User: Which surface does this minibinder cover on its target, a cyclophilin-like domain-containing protein from Nocardiaceae?

Target: MRPMITGPVVLATAVTAVAGLTACASTTDSAANSSPPASPTTQPATSQPGQEGPFTQIRLRIGASEATARLYDNATARDFASLIPVTITLHDLGGREKAGPLPRELADDQGQSNYRAGQLGYWEPSNDLAIYYRNDGFTIPDPGIVMIGEIDTGLDAITDADGNATLTITAA

Starting binder, 64 residues: NKEEEEVRYLKNLFSKILKWALKKGYLTEENFNELMEKLGKVETIEQKEKDAKEMKKLIKKGKQ

Predicted structure:
Amino acid sequence: MRPMITGPVVLATAVTAVAGLTACASTTDSAANSSPPASPTTQPATSQPGQEGPFTQIRLRIGASEATARLYDNATARDFASLIPVTITLHDLGGREKAGPLPRELADDQGQSNYRAGQLGYWEPSNDLAIYYRNDGFTIPDPGIVMIGEIDTGLDAITDADGNATLTITAA
Amino acid sequence: NKEEEEVRYLKNLFSKILKWALKKGYLTEENFNELMEKLGKVETIEQKEKDAKEMKKLIKKGKQ
């Protein structure tokens, strides 16, 4: 038996999610103190996540501008790669992201509530690709977003795009 | 108005979540309908005051 979602509680959680902006502040000293001394464990180059596969790098064209991105090594990202080439319409949402519906559903995966500017995610509830360009501390409510990649160059093309921009994605 | 934009954004976001939850079987149709109705009633503070004012007007008329 799966748990049932009760809407009134979920709505209240959305407001609390905005108040959860402190998550960004809690990492201030971690990087400074977590020097990686430790490592007898060598990270083999061939085991680096997201670097191997037929579509590890993709090209995004929007208007007269272009961005490049790389896809992560997860099932949702691989399923997204199988759609390429694809054209979708992006809409600006909340001053944080451009997003638009994909032509079909993708493989499910564990969603997350946090994001960084430049990430691409899959939002299962509306079958959207989302490209974040600004992190103002908003926390994504359940079921969260599945991150599938990140922009390498040209994030400004996404940020500066018109409110109803056509995005064409091709293999790099 | 930033607050109005944020409310509209959240209503759109939660509408999508509720539809998805119904499709997945996480909600009954009855619960979905109740939640969608409540979501649609999320309005400005001004609308809440208008509703309260109308109720008071009806009570005053009934005392005549």

Advisor: It is a patch of strands and loops that mixes aromatic side chains and prolines with charged groups. All structures and effects here come from computation, with no experimental measurement.

User: Round 1 changes the binder's E to Y at position 6 and F to Y at position 14. What happens?

Advisor: The pair is predicted to be tolerated, without gain, so the start remains the working design. The start has no reliable placement on the target. Here Y6 grazes target F138 and Y14 rests on target P141, to no evident benefit.

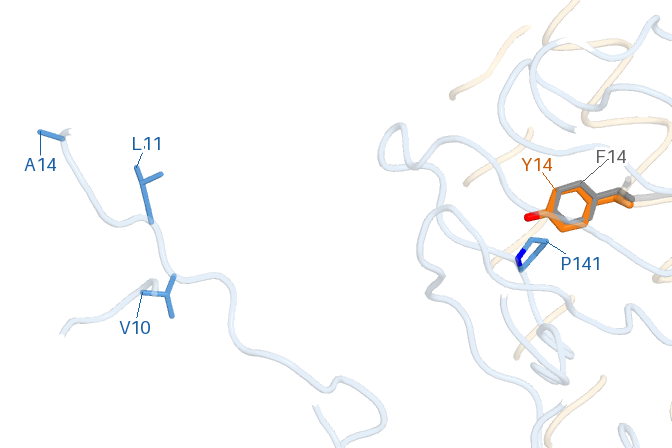
F to Y at position 14 near target V10, L11, A14 and P141, with the old side chain gray, the new orange and the target blue. Dashes in these pictures mark polar contacts in a single prediction; the text goes by what most predictions agree on, which may be fewer bonds.

User: And K to Y at position 24 with L to M at position 27?

Advisor: This variant is predicted to bind worse. With these mutations, in helix 1 and a loop, placement stays uncertain, so contacts offer no explanation.

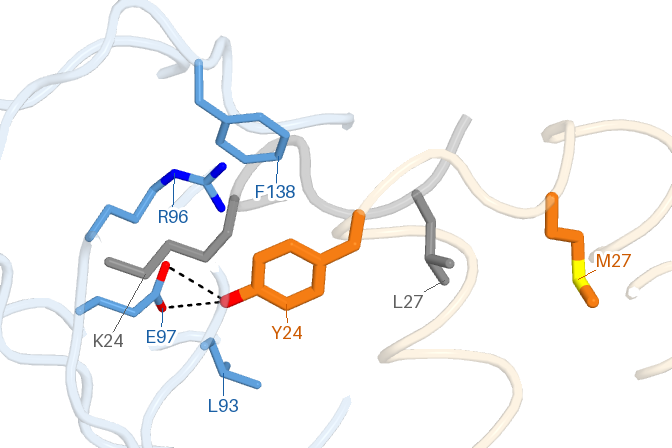
K to Y at position 24 and L to M at position 27, with target L93, R96, E97 and F138.

User: What about F to M at position 14 alone?

Advisor: The predicted effect is neutral. The binder still has no settled position, and the start is kept.

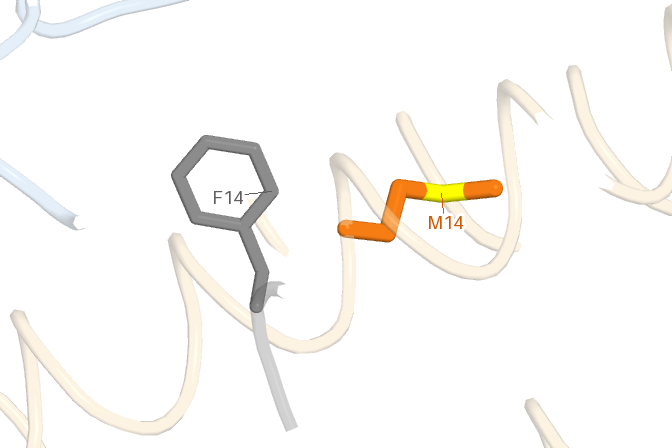
F to M at position 14.

User: Round 4 pairs K to H at position 16 with K to Q at position 56.

Advisor: The modelled interface improves, making this the working design. The binder now has a defined placement: H16 in helix 1 lies against target P125 and S126, while Q56 in helix 3 touches target D142 and hydrogen-bonds to its backbone. Holding two target loops may steady the binder, though neither mutation can be credited alone.

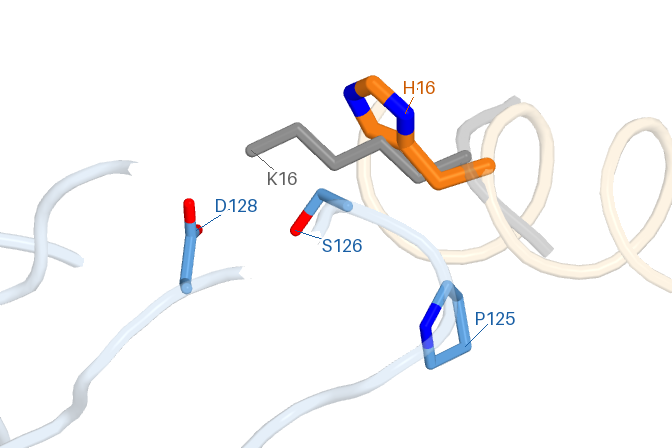
K to H at position 16, with target P125, S126 and D128.

User: What does Q to R at position 56 do?

Advisor: Its predicted effect is negative, and the placement becomes uncertain. Although arginine complements the charge of target D142, it may be too long to reproduce glutamine's backbone hydrogen bond.

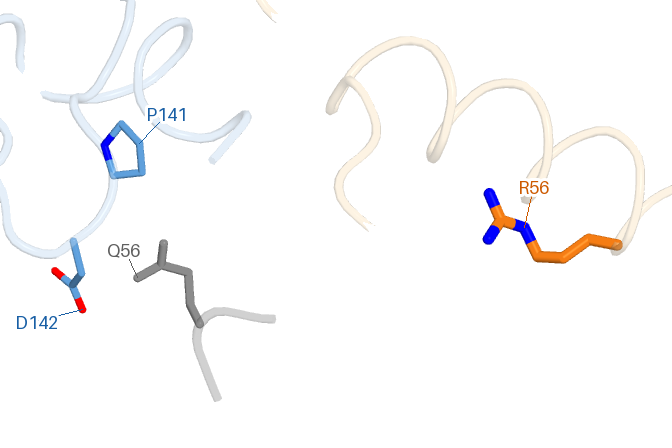
Q to R at position 56, with target P141 and D142.

User: And I to N at position 17 with K to Q at position 60?

Advisor: By the model, this is far less likely to bind, with no dependable placement. I17 sits against target W123 and P141, whereas K60 only brushes target D142, so losing the hydrophobic contact is the likelier cause.

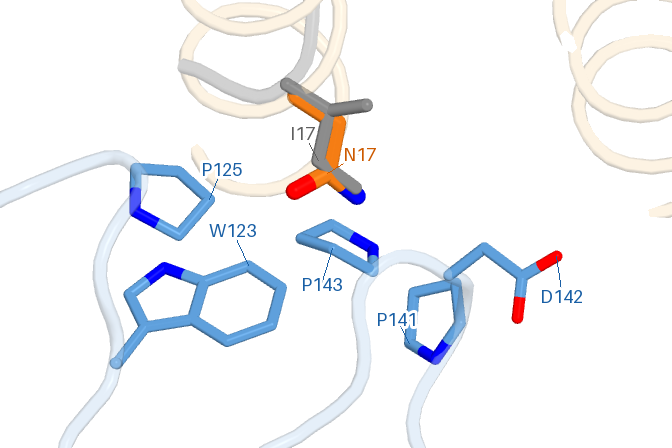
I to N at position 17, with target W123, P141 and P143.

User: How about I to F at position 17?

Advisor: It is predicted to be very damaging, and leaves the binder's position unresolved. Phenylalanine is hydrophobic too, which suggests that the space beside target W123 and P141 also selects for size and shape.

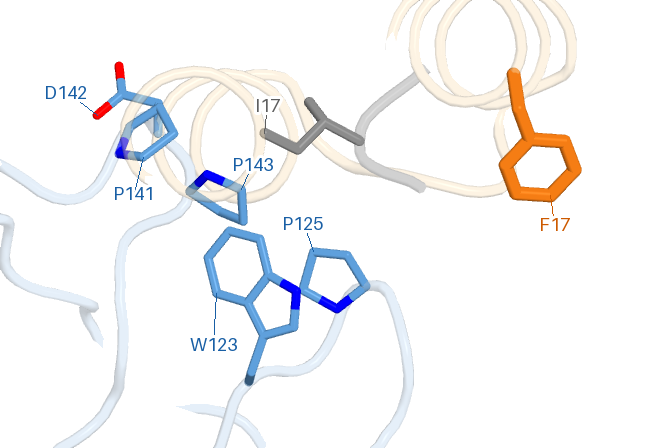
I to F at position 17, with target W123, P141 and P143.

User: Round 8 is Q to G at position 56.

Advisor: The modelled interface deteriorates and loses its defined arrangement. Glycine has no side chain to reach target D142 and may also loosen helix 3.

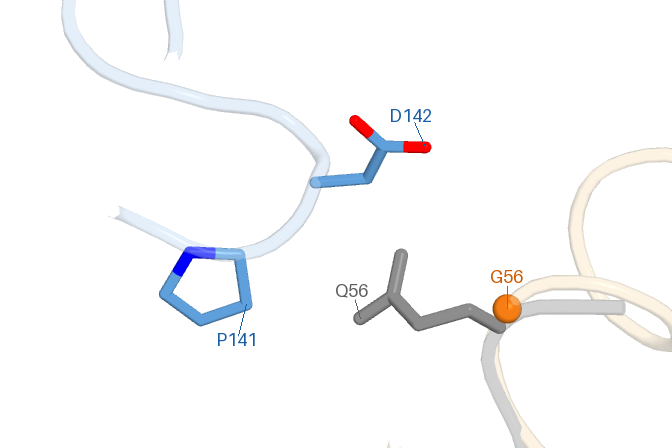
Q to G at position 56, with target P141 and D142.

User: What of K to Q at position 24 with K to G at position 60?

Advisor: The predicted effect is strongly negative, with no trustworthy placement. Neutral glutamine cannot keep K24's salt bridge to target E124, and glycine may weaken the helix. Either could contribute.

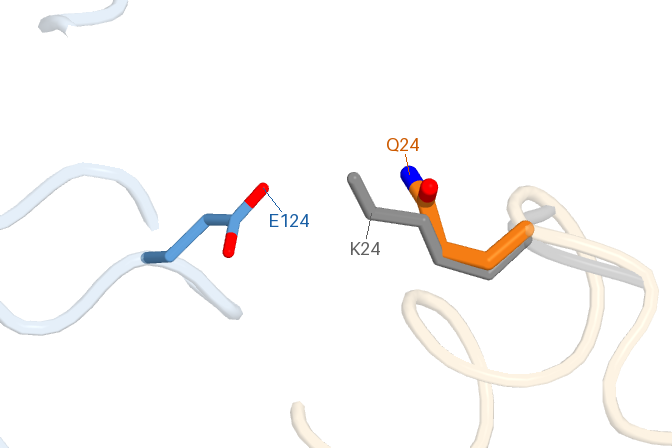
K to Q at position 24, with target E124.

User: And Y to T at position 9 with L to I at position 13?

Advisor: The variant is predicted to bind worse and cannot be placed reliably. Y9 covers target L93, G94 and F138, and L13 meets target W123 and P141. Threonine has less reach, and both replacements are beta-branched, which may suit the helix poorly.

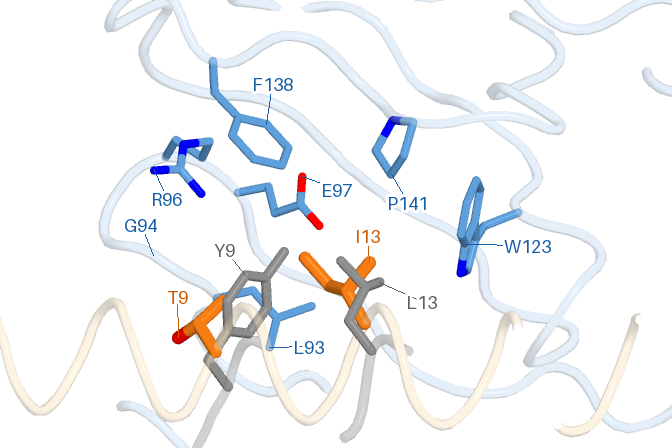
Y to T at position 9 and L to I at position 13, with target L93, W123, F138 and P141.

User: Round 11 is K to Y at position 48.

Advisor: This is predicted to bind far better and becomes the working design. Neither residue at this helix 3 position keeps contact with the target. The binder shifts, losing the packing of F14 against target P141 and of Q56 against target D142. The contacts do not explain the gain; an effect on the binder's own fold is possible.

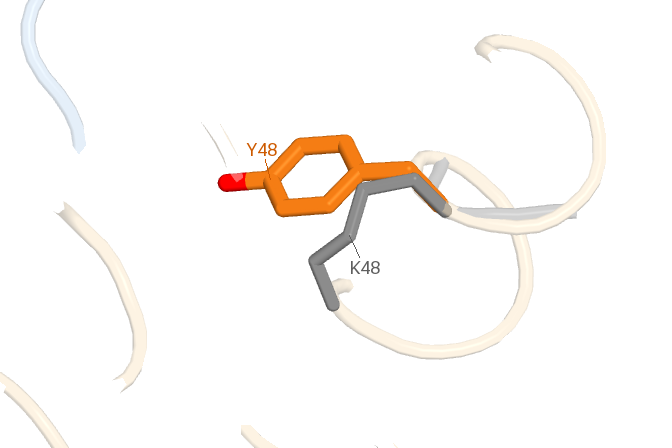
K to Y at position 48.

User: What about L to V at position 10 with T to S at position 28?

Advisor: The pair is predicted to be advantageous and is carried forward. Where L10 only skims target F138, V10 nestles against it, and the shifted binder brings I17 onto target P143. Loop position 28 has no lasting target contact either way, so the smaller valine may allow a closer fit, though its effect is not isolated.

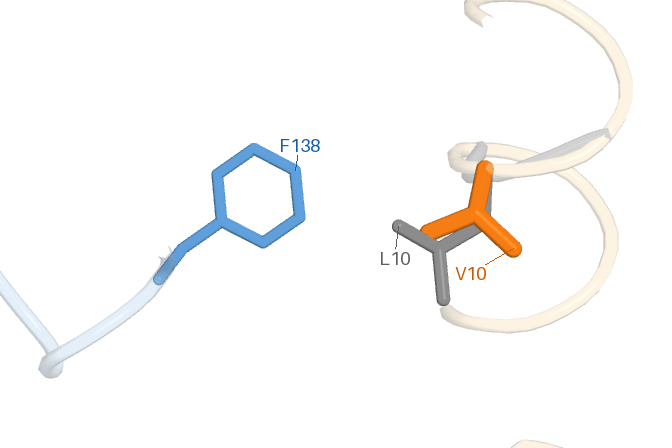
L to V at position 10, with target F138.

User: And H to L at position 16?

Advisor: The modelled interface deteriorates sharply. Leucine hardly reaches target P125 and S126, where histidine sits closely, and the binder moves, breaking K23's salt bridge to target E105. This partly polar spot may prefer a polar partner.

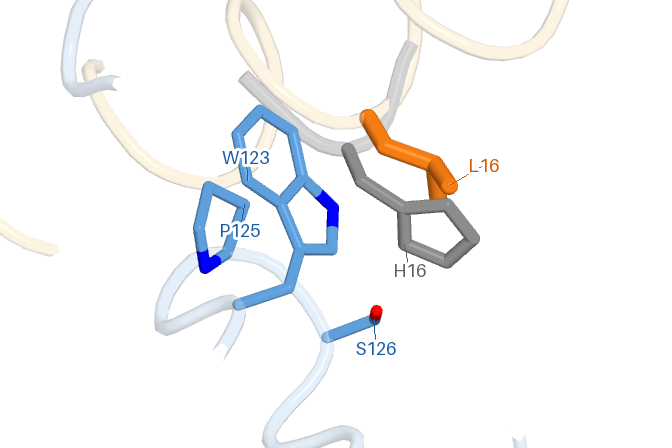
H to L at position 16, with target W123, P125 and S126.

User: Round 14 combines E to D at position 6 with Q to L at position 56.

Advisor: Predicted binding is much worse. D6 retains the salt bridge to target R96 but lies near the like-charged target D136, and L56 cannot hydrogen-bond to target D142. As the binder shifts, L13 also leaves target F138, and H16 leaves target P125.

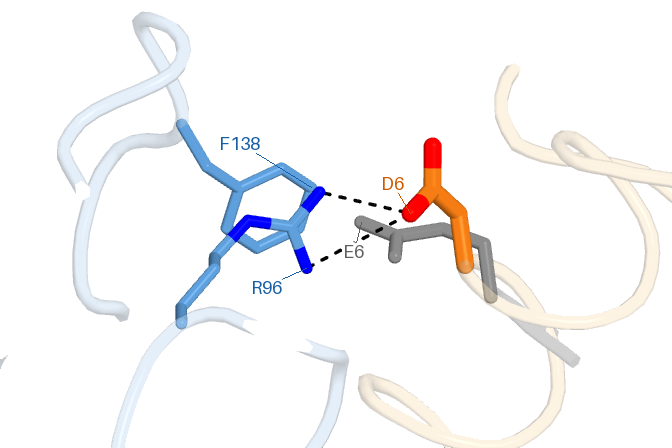
E to D at position 6, with target R96 and F138.

User: What follows from I to K at position 17 with L to T at position 35?

Advisor: Binding is far less likely, by the model. K17 gives up isoleucine's packing against target W123, P141 and P143 and hydrogen-bonds to the target D142 backbone, while Q56 loses its own bond there. That is probably a poor trade, though T35, off the interface, might also disturb helix 2.

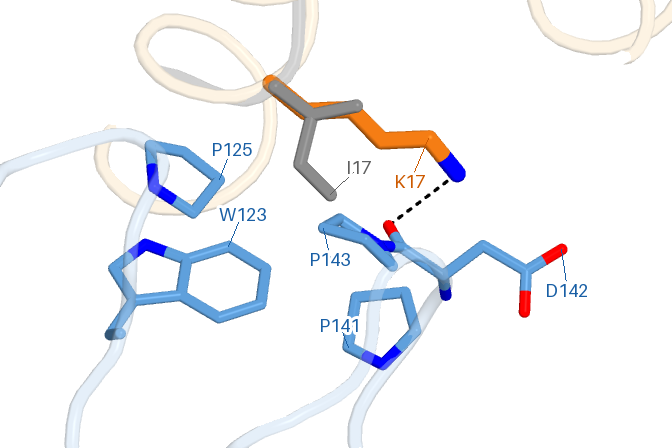
I to K at position 17, with target W123, P141, D142 and P143.

User: And F to R at position 14 with K to R at position 24?

Advisor: Together they are predicted to be damaging. R24 preserves the salt bridge to target E124, and position 14 has no stable target contact before or after. The cost may be indirect, since the binder moves and Q56 loses its hydrogen bond.

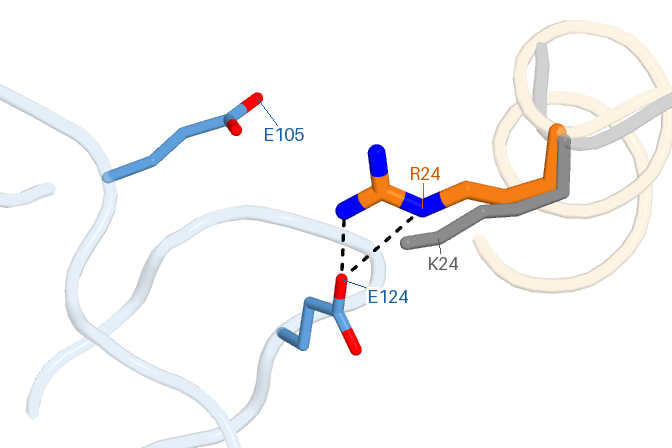
K to R at position 24, with target E105 and E124.

User: Round 17 has H to D at position 16 and K to L at position 61.

Advisor: Predicted binding is about unchanged, so the working design stays. Despite a shift, D16 keeps the packing against target P125 and S126 and hydrogen-bonds to the serine, consistent with a polar preference. Position 61 remains off the interface.

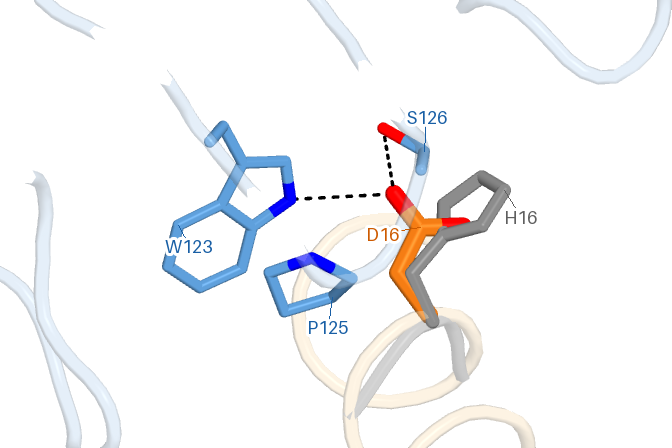
H to D at position 16, with target W123, P125 and S126.

User: How about Q to S at position 56 with L to R at position 58?

Advisor: The predicted effect is large and negative. Serine loses the bond to target D142, probably being too short. Neither residue at position 58 engages the target, but arginine could disrupt the binder's own packing.

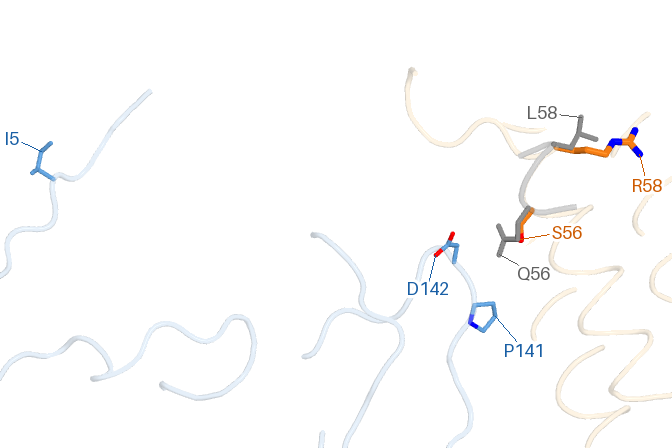
Q to S at position 56 and L to R at position 58, with target I5, P141 and D142.

User: And E to L at position 6 with Q to M at position 56?

Advisor: This is predicted to bind far worse, with no clear placement. These nonpolar side chains can supply neither the salt bridge to target R96 nor glutamine's hydrogen bond to target D142.

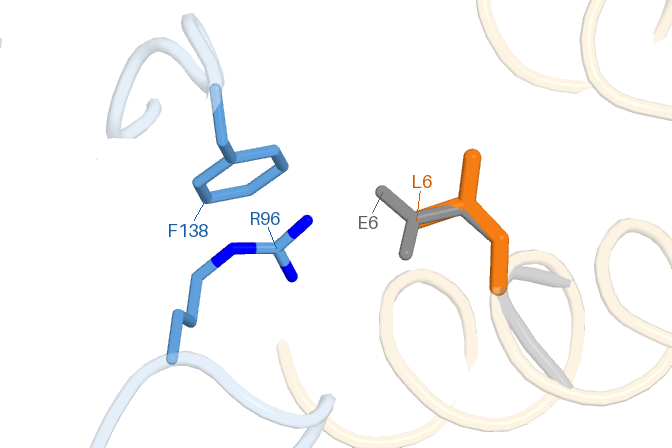
E to L at position 6, with target R96 and F138.

User: Which design ranks highest overall?

Advisor: The working design from round 12, predicted to bind far better than the start, with a confidently modelled interface. It carries V10, H16, S28, Y48 and Q56.

Its sequence: NKEEEEVRYVKNLFSHILKWALKKGYLSEENFNELMEKLGKVETIEQYEKDAKEMQKLIKKGKQ

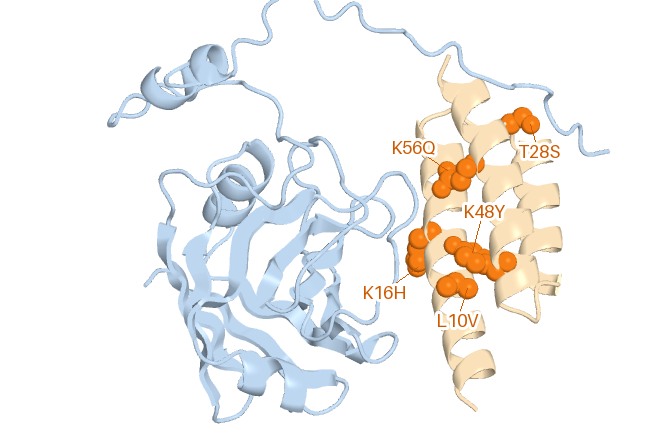
The final complex, with the target pale blue, the binder pale orange and side chains that differ from the start as orange spheres.

User: What does this target want from a binder?

Advisor: The predictions favor a hydrophobic face on helix 1. Aromatic Y9 covers target L93 and F138 and hydrogen-bonds to target E97. Aliphatic V10, L13 and I17 span target F138, W123, P141 and P143, and W20 lies over target E124, P125 and P143. Around them, binder E6, K23 and K24 pair with target R96, E105 and E124, respectively.

They also favor polar histidine or aspartate at position 16, glutamine at 56 to reach the target D142 backbone, and tyrosine at 48, for reasons the contacts leave open. They argue against polar or bulky aromatic residues at 17, leucine at 16, replacing Q56, and combinations that remove the flanking salt bridges.